Fitting a helical minibinder to a Lysobacter DUF6194 protein

A phenylalanine, set in a loop with an acidic residue on either side, was the most distinctive feature of this site. The target was a DUF6194 domain-containing protein from Lysobacter, and the binder was a miniprotein of 65 residues. Every structure and binding outcome here came from a model, and none was measured.

The target sequence was: MDPIDPGAEAMTQQQVIDGIVAAFDSVEAVESAQSEGGSDCFFFFGAERHFPFATVVTRDNEFDHLSRLDRDGVFRLNLGLSKPGYAAVFETAQDEAWDYTALDRLMPHPMYARMHWVSVLNPSRLTFERLQPLLAEAYELAQRQAARRPSSERH

The starting binder was: RRILEILDDANLSPSDRRHLEFMMAFLAEWIDRRESGDDDFDPEDAEDLREFAASFEEIIERLLQ

Computed backbone of the complex, before any changes:
Amino acid sequence: MDPIDPGAEAMTQQQVIDGIVAAFDSVEAVESAQSEGGSDCFFFFGAERHFPFATVVTRDNEFDHLSRLDRDGVFRLNLGLSKPGYAAVFETAQDEAWDYTALDRLMPHPMYARMHWVSVLNPSRLTFERLQPLLAEAYELAQRQAARRPSSERH
Amino acid sequence: RRILEILDDANLSPSDRRHLEFMMAFLAEWIDRRESGDDDFDPEDAEDLREFAASFEEIIERLLQ
């Protein structure tokens, strides 16, 4: 079966990073060291860096290797959804056997699906545009979590 | 805590160590959500947190072997 948009090009990792940073007012994108031949990127609401609402990862490790990120140019965008948002994404595919190596497909996160994280490898621009409501949800969750923190600041 | 010593003593690649550090951060964030009484944190979320914590503990036990 052909893709919905067979002419769509995959975005580069930098294009995805730039797109996320540009989409929201208070995103801090933190790149990890390139000691492994590539860099991961963690996206936070605000400068406090409590917990990322999205990540881009570029390498397999012993605990997270089902996506085969050892392929040239392959990266995985991950984002954390609300429970209702996660359920809505997979309403018709909840028992499906997923191919975690597939590119440009929204799927459960191989490791964090039960915490409502989802993944897409090498998204096309069209797929990334379709992800914008989900990215907004992840960002808003991070905003709510930041707003709940006790403040010790004075008047 | 002893977990950080276990990670230091294990012969982990940088990518493996970062993954486990992210799992620790994930646990801390979700525990904080439970402890602060977040209305969006229902009993099923608590069950998922317990199962995630158990998975992390299993990994740590393996590293101790």

That phenylalanine was the target's F63, and binder residues D16, H19, L20 and I59 gathered around it. Farther along the binder's second helix, F22 and F26 lay against a hydrophobic patch formed by the target's F51, Y112, M115 and W117. Acidic binder residues in and just before the third helix paired with the target's K83 and R114. Each mutant was built on the running best, initially this design.

We began with R18->Y, which seemed from the prediction to be unfavorable to binding. The binder's arginine had only grazed the target's S32 and D40. The mutant gave no reliable pose, so any explanation was tentative, but a tyrosine would have lost the charge that suited D40. We kept the arginine.

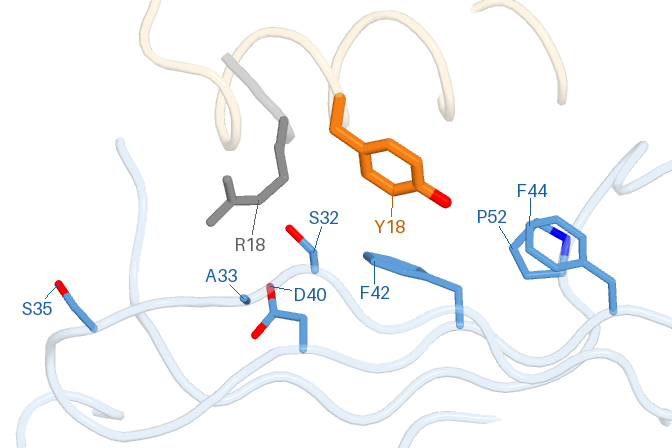
R18->Y near target S32, D40 and F42, with the old side chain in gray, the new one in orange and target residues in blue. Dashes in these pictures mark polar contacts in a single prediction; the text counts only contacts that most of the models share.

The F26->L mutant was predicted to bind the target much more avidly than the running best. In the middle of the second helix, the phenylalanine had touched the target's F51, Y112, M115 and W117, and leucine kept all but W117. Meanwhile, binder R18 gained a salt bridge to target D40, although binder D38 lost its bridge to R148. Perhaps the smaller side chain let the helix settle more comfortably. This became the running best.

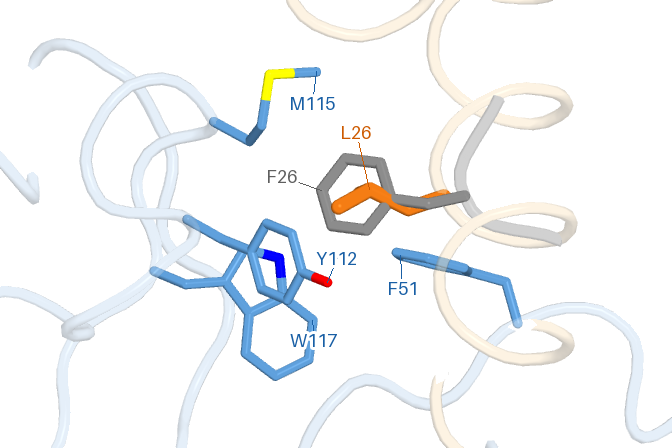
F26->L among target F51, Y112, M115 and W117.

In comparison to the running best, the binder carrying D39->R/E44->L showed a large loss of predicted affinity. Loop residue D39 had made no lasting contact, and arginine there brought a positive charge close to the target's R144. In the third helix, leucine gave up the salt bridge from E44 to target K83. Either change could have hurt, and both were discarded.

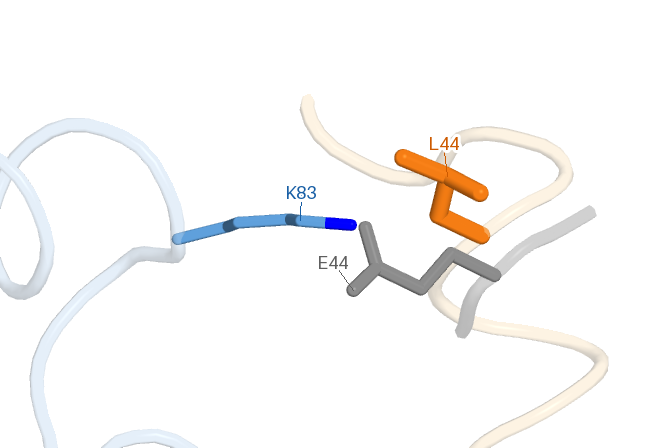
E44->L beside target K83.

The edit R33->N, when placed in the running best, appeared strongly unfavorable to predicted binding. This arginine, late in the second helix, had merely brushed the target's Q145 and R148, and the mutant could not be placed reliably. Such faint contacts did not explain the drop, though asparagine's poor fit to helices may have contributed. The arginine stayed.

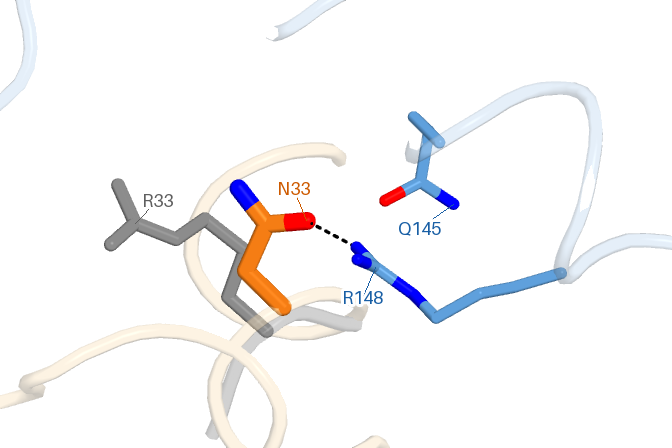
R33->N near target Q145 and R148.

The D16->H mutant was expected to bind less avidly than the running best. Early in the second helix, the aspartate had rested on target F63 and hydrogen-bonded to the backbone of E62, despite their like charges. Histidine removed that repulsion and touched N61 and F63, but the hydrogen bond vanished, and binder L20 lost contact with F63. The ring may have been too bulky here, and we kept D16.

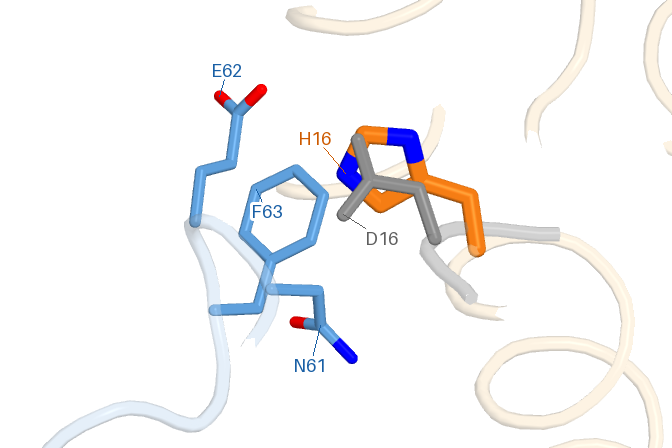
D16->H beside target N61, E62 and F63.

Relative to the running best, the binder carrying H19->V showed a steep fall in computed affinity. One helical turn beyond D16, the histidine had nestled against the target's N61, F63, D64 and Y112, and hydrogen-bonded to that tyrosine. Valine hardly reached them. It probably lacked both the length and the polar ring needed to span the loop and the hydrophobic patch, so H19 remained.

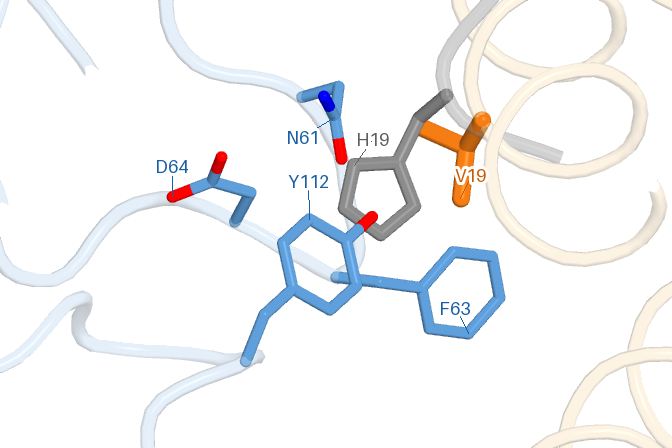
H19->V among target N61, F63, D64 and Y112.

Placed in the running best, A25->G/D48->N seemed favorable to binding in the model. Glycine in the second helix largely gave up the alanine's contact with target F51, while binder F22 regained its own. In the third helix, D48 had simply leaned against target R114, whereas asparagine, which can donate hydrogen bonds, bonded to it, including to its backbone. Neither edit was tested alone, so the credit could not be divided. Both were carried forward.

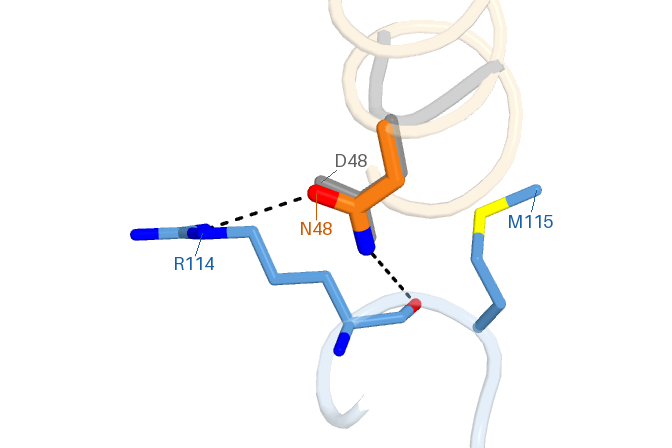
D48->N beside target R114 and M115.

The F52->L mutant was predicted to bind more avidly than the running best. From the third helix, leucine touched the target's Y112 and M115, just as phenylalanine had. Elsewhere, binder F22 reached T55 and binder D32 formed a salt bridge with R149, while binder M23 lost Y112. Once again, a smaller hydrophobic side chain may have allowed better seating. This became the new running best.

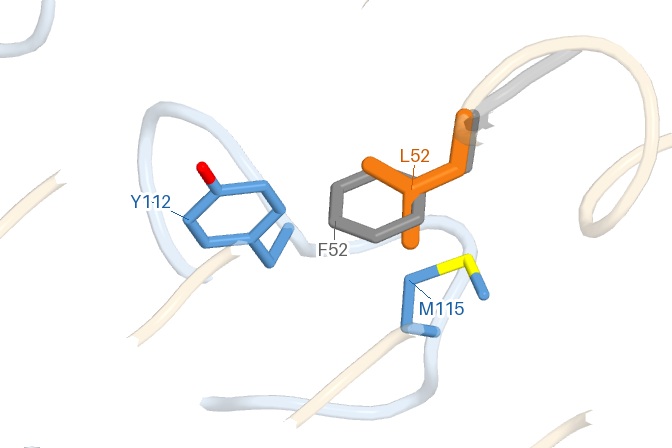
F52->L against target Y112 and M115.

Compared with the running best, the binder carrying S55->E showed essentially no change in predicted affinity. Neither residue at this third-helix position made a persistent contact with the target. The bridge from binder D32 to target R149 disappeared at no evident cost, and we retained the serine.

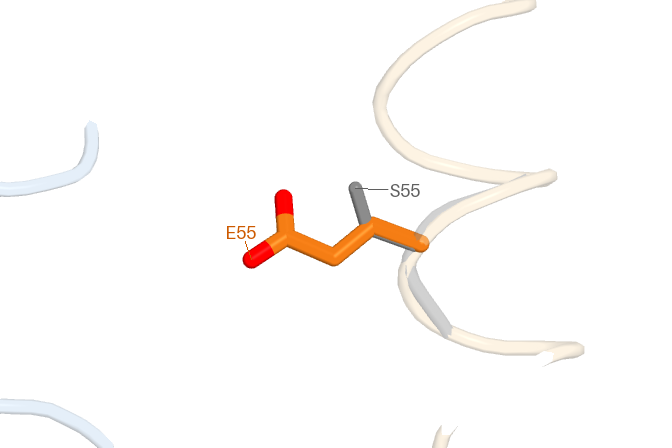
S55->E, with no target residue close enough to draw.

The edit L27->I seemed inconsequential for modelled binding. Although it sat right beside L26 in the second helix, neither side chain engaged the target steadily, which probably explained why the swap was tolerated. The running best stood.

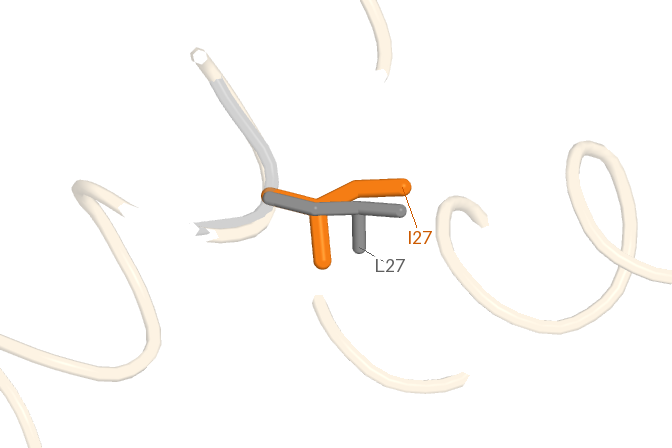
L27->I, with no target residue in drawing range.

The D16->S/H19->D mutant was expected to bind less avidly than the running best. Serine stayed on target F63 but lost the hydrogen bond to the E62 backbone. Aspartate at binder position 19 still hydrogen-bonded to Y112, but it lost the histidine's packing and put a negative charge near target D64. That hydrogen bond was apparently not enough, though this pair alone could not assign the blame. Neither edit was kept.

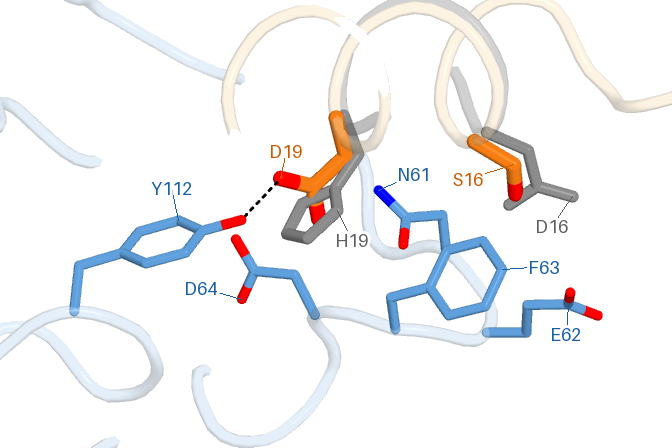
D16->S/H19->D near target N61, E62, F63, D64 and Y112.

Against the running best, the binder carrying S36->H showed about the same computed affinity. At the end of the second helix, histidine only skimmed target R148, as serine had. Binder D32 gained a salt bridge to R148 without apparent benefit, and the edit was set aside.

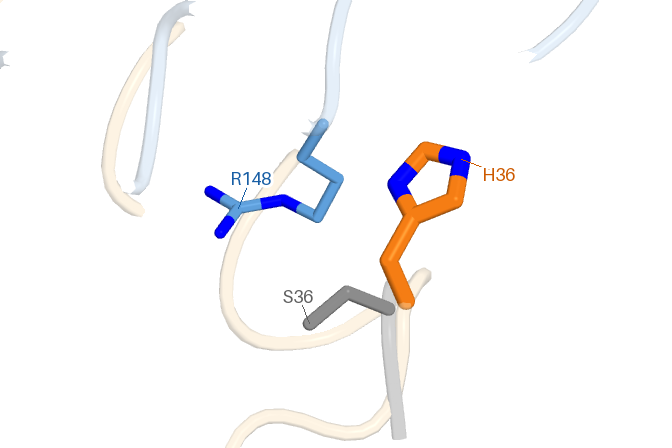
S36->H near target R148.

The pair D16->S/S36->H, when placed in the running best, appeared to make little difference to predicted binding. H36 again scarcely touched target R148, and this time S16 kept both the F63 contact and the hydrogen bond to the E62 backbone. Since S36->H had been neutral alone, serine seemed acceptable at position 16, which pointed to H19->D as the likelier cause of the earlier loss. The running best was unchanged.

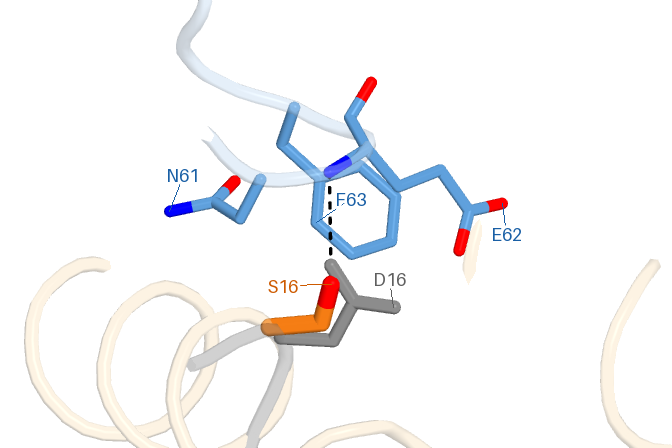
D16->S beside target N61, E62 and F63.

The S15->A mutant was predicted to bind about as well as the running best. Near the start of the second helix, serine had lightly touched the target's E36, R59, D60 and N61, and alanine still brushed D60 and N61. The hydroxyl seemed to contribute little, and the edit was not adopted.

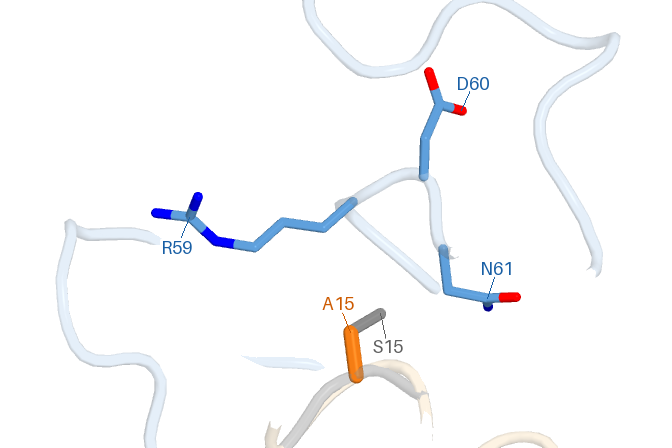
S15->A near target R59, D60 and N61.

In comparison to the running best, the binder carrying L20->R showed a large loss of modelled affinity. The leucine had lain against target F63 from the second helix. Arginine kept that contact and even added a salt bridge to E62, but binder F22 lost T55 and binder L52 lost Y112. A long, charged side chain may have disturbed the hydrophobic packing by more than the bridge could repay. We kept the leucine.

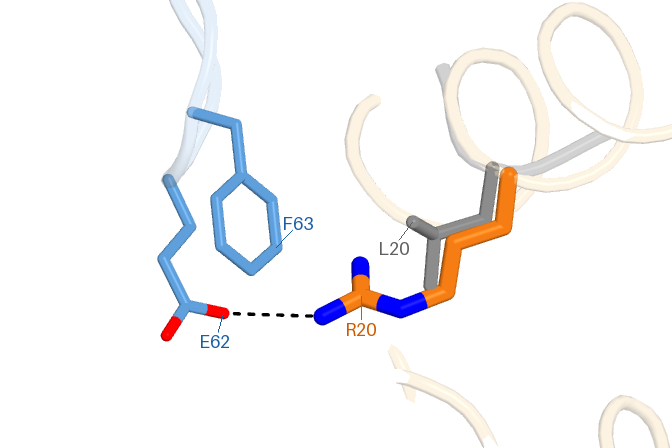
L20->R beside target E62 and F63.

In the running best, E29->V/S36->H seemed inconsequential for predicted binding. Valine, in the second helix, preserved the glutamate's contacts with target F51 and Q145 but lost its hydrogen bond to Q145. H36 now rested against R148, and binder D32 switched from R149 to R148. This edge of the site appeared to tolerate several arrangements, and neither edit was kept.

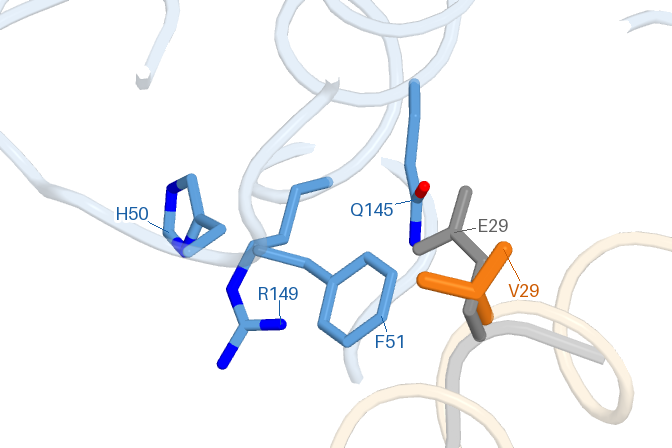
E29->V among target H50, F51, Q145 and R149.

The best design overall therefore carried A25->G/F26->L/D48->N/F52->L. It was predicted to bind far better than the starting design, and its interface was modelled with confidence.

Its sequence was: RRILEILDDANLSPSDRRHLEFMMGLLAEWIDRRESGDDDFDPEDAENLRELAASFEEIIERLLQ

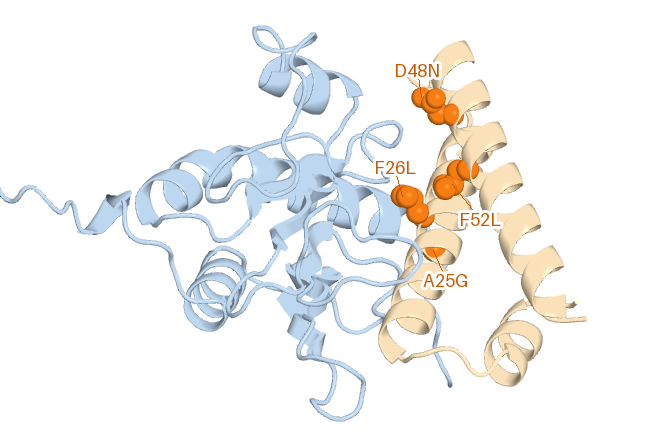
The final complex, with the target in pale blue, the binder in pale orange and the side chains that differ from the start as orange spheres.

So what did this target want from a binder? On the patch around its F51, Y112 and M115, the predictions favored leucine over phenylalanine at binder positions 26 and 52, flanked by the aromatic F22 and W30, which were never varied. Around target F63, they favored histidine at 19, leucine at 20, and a small residue at 16, aspartate or serine, able to hydrogen-bond to the backbone of E62.

At the polar rim, the favored design kept R18 by target D40, acidic residues facing K83, and R33. It set N48 against target R114, an edit supported only together with G25. Binder positions 15, 27, 29, 36 and 55 tolerated the substitutions tried. The predictions argued against tyrosine at 18, asparagine at 33, histidine at 16, valine or aspartate at 19, and arginine at 20, and against combining a positive charge near target R144 with the loss of a salt bridge to K83.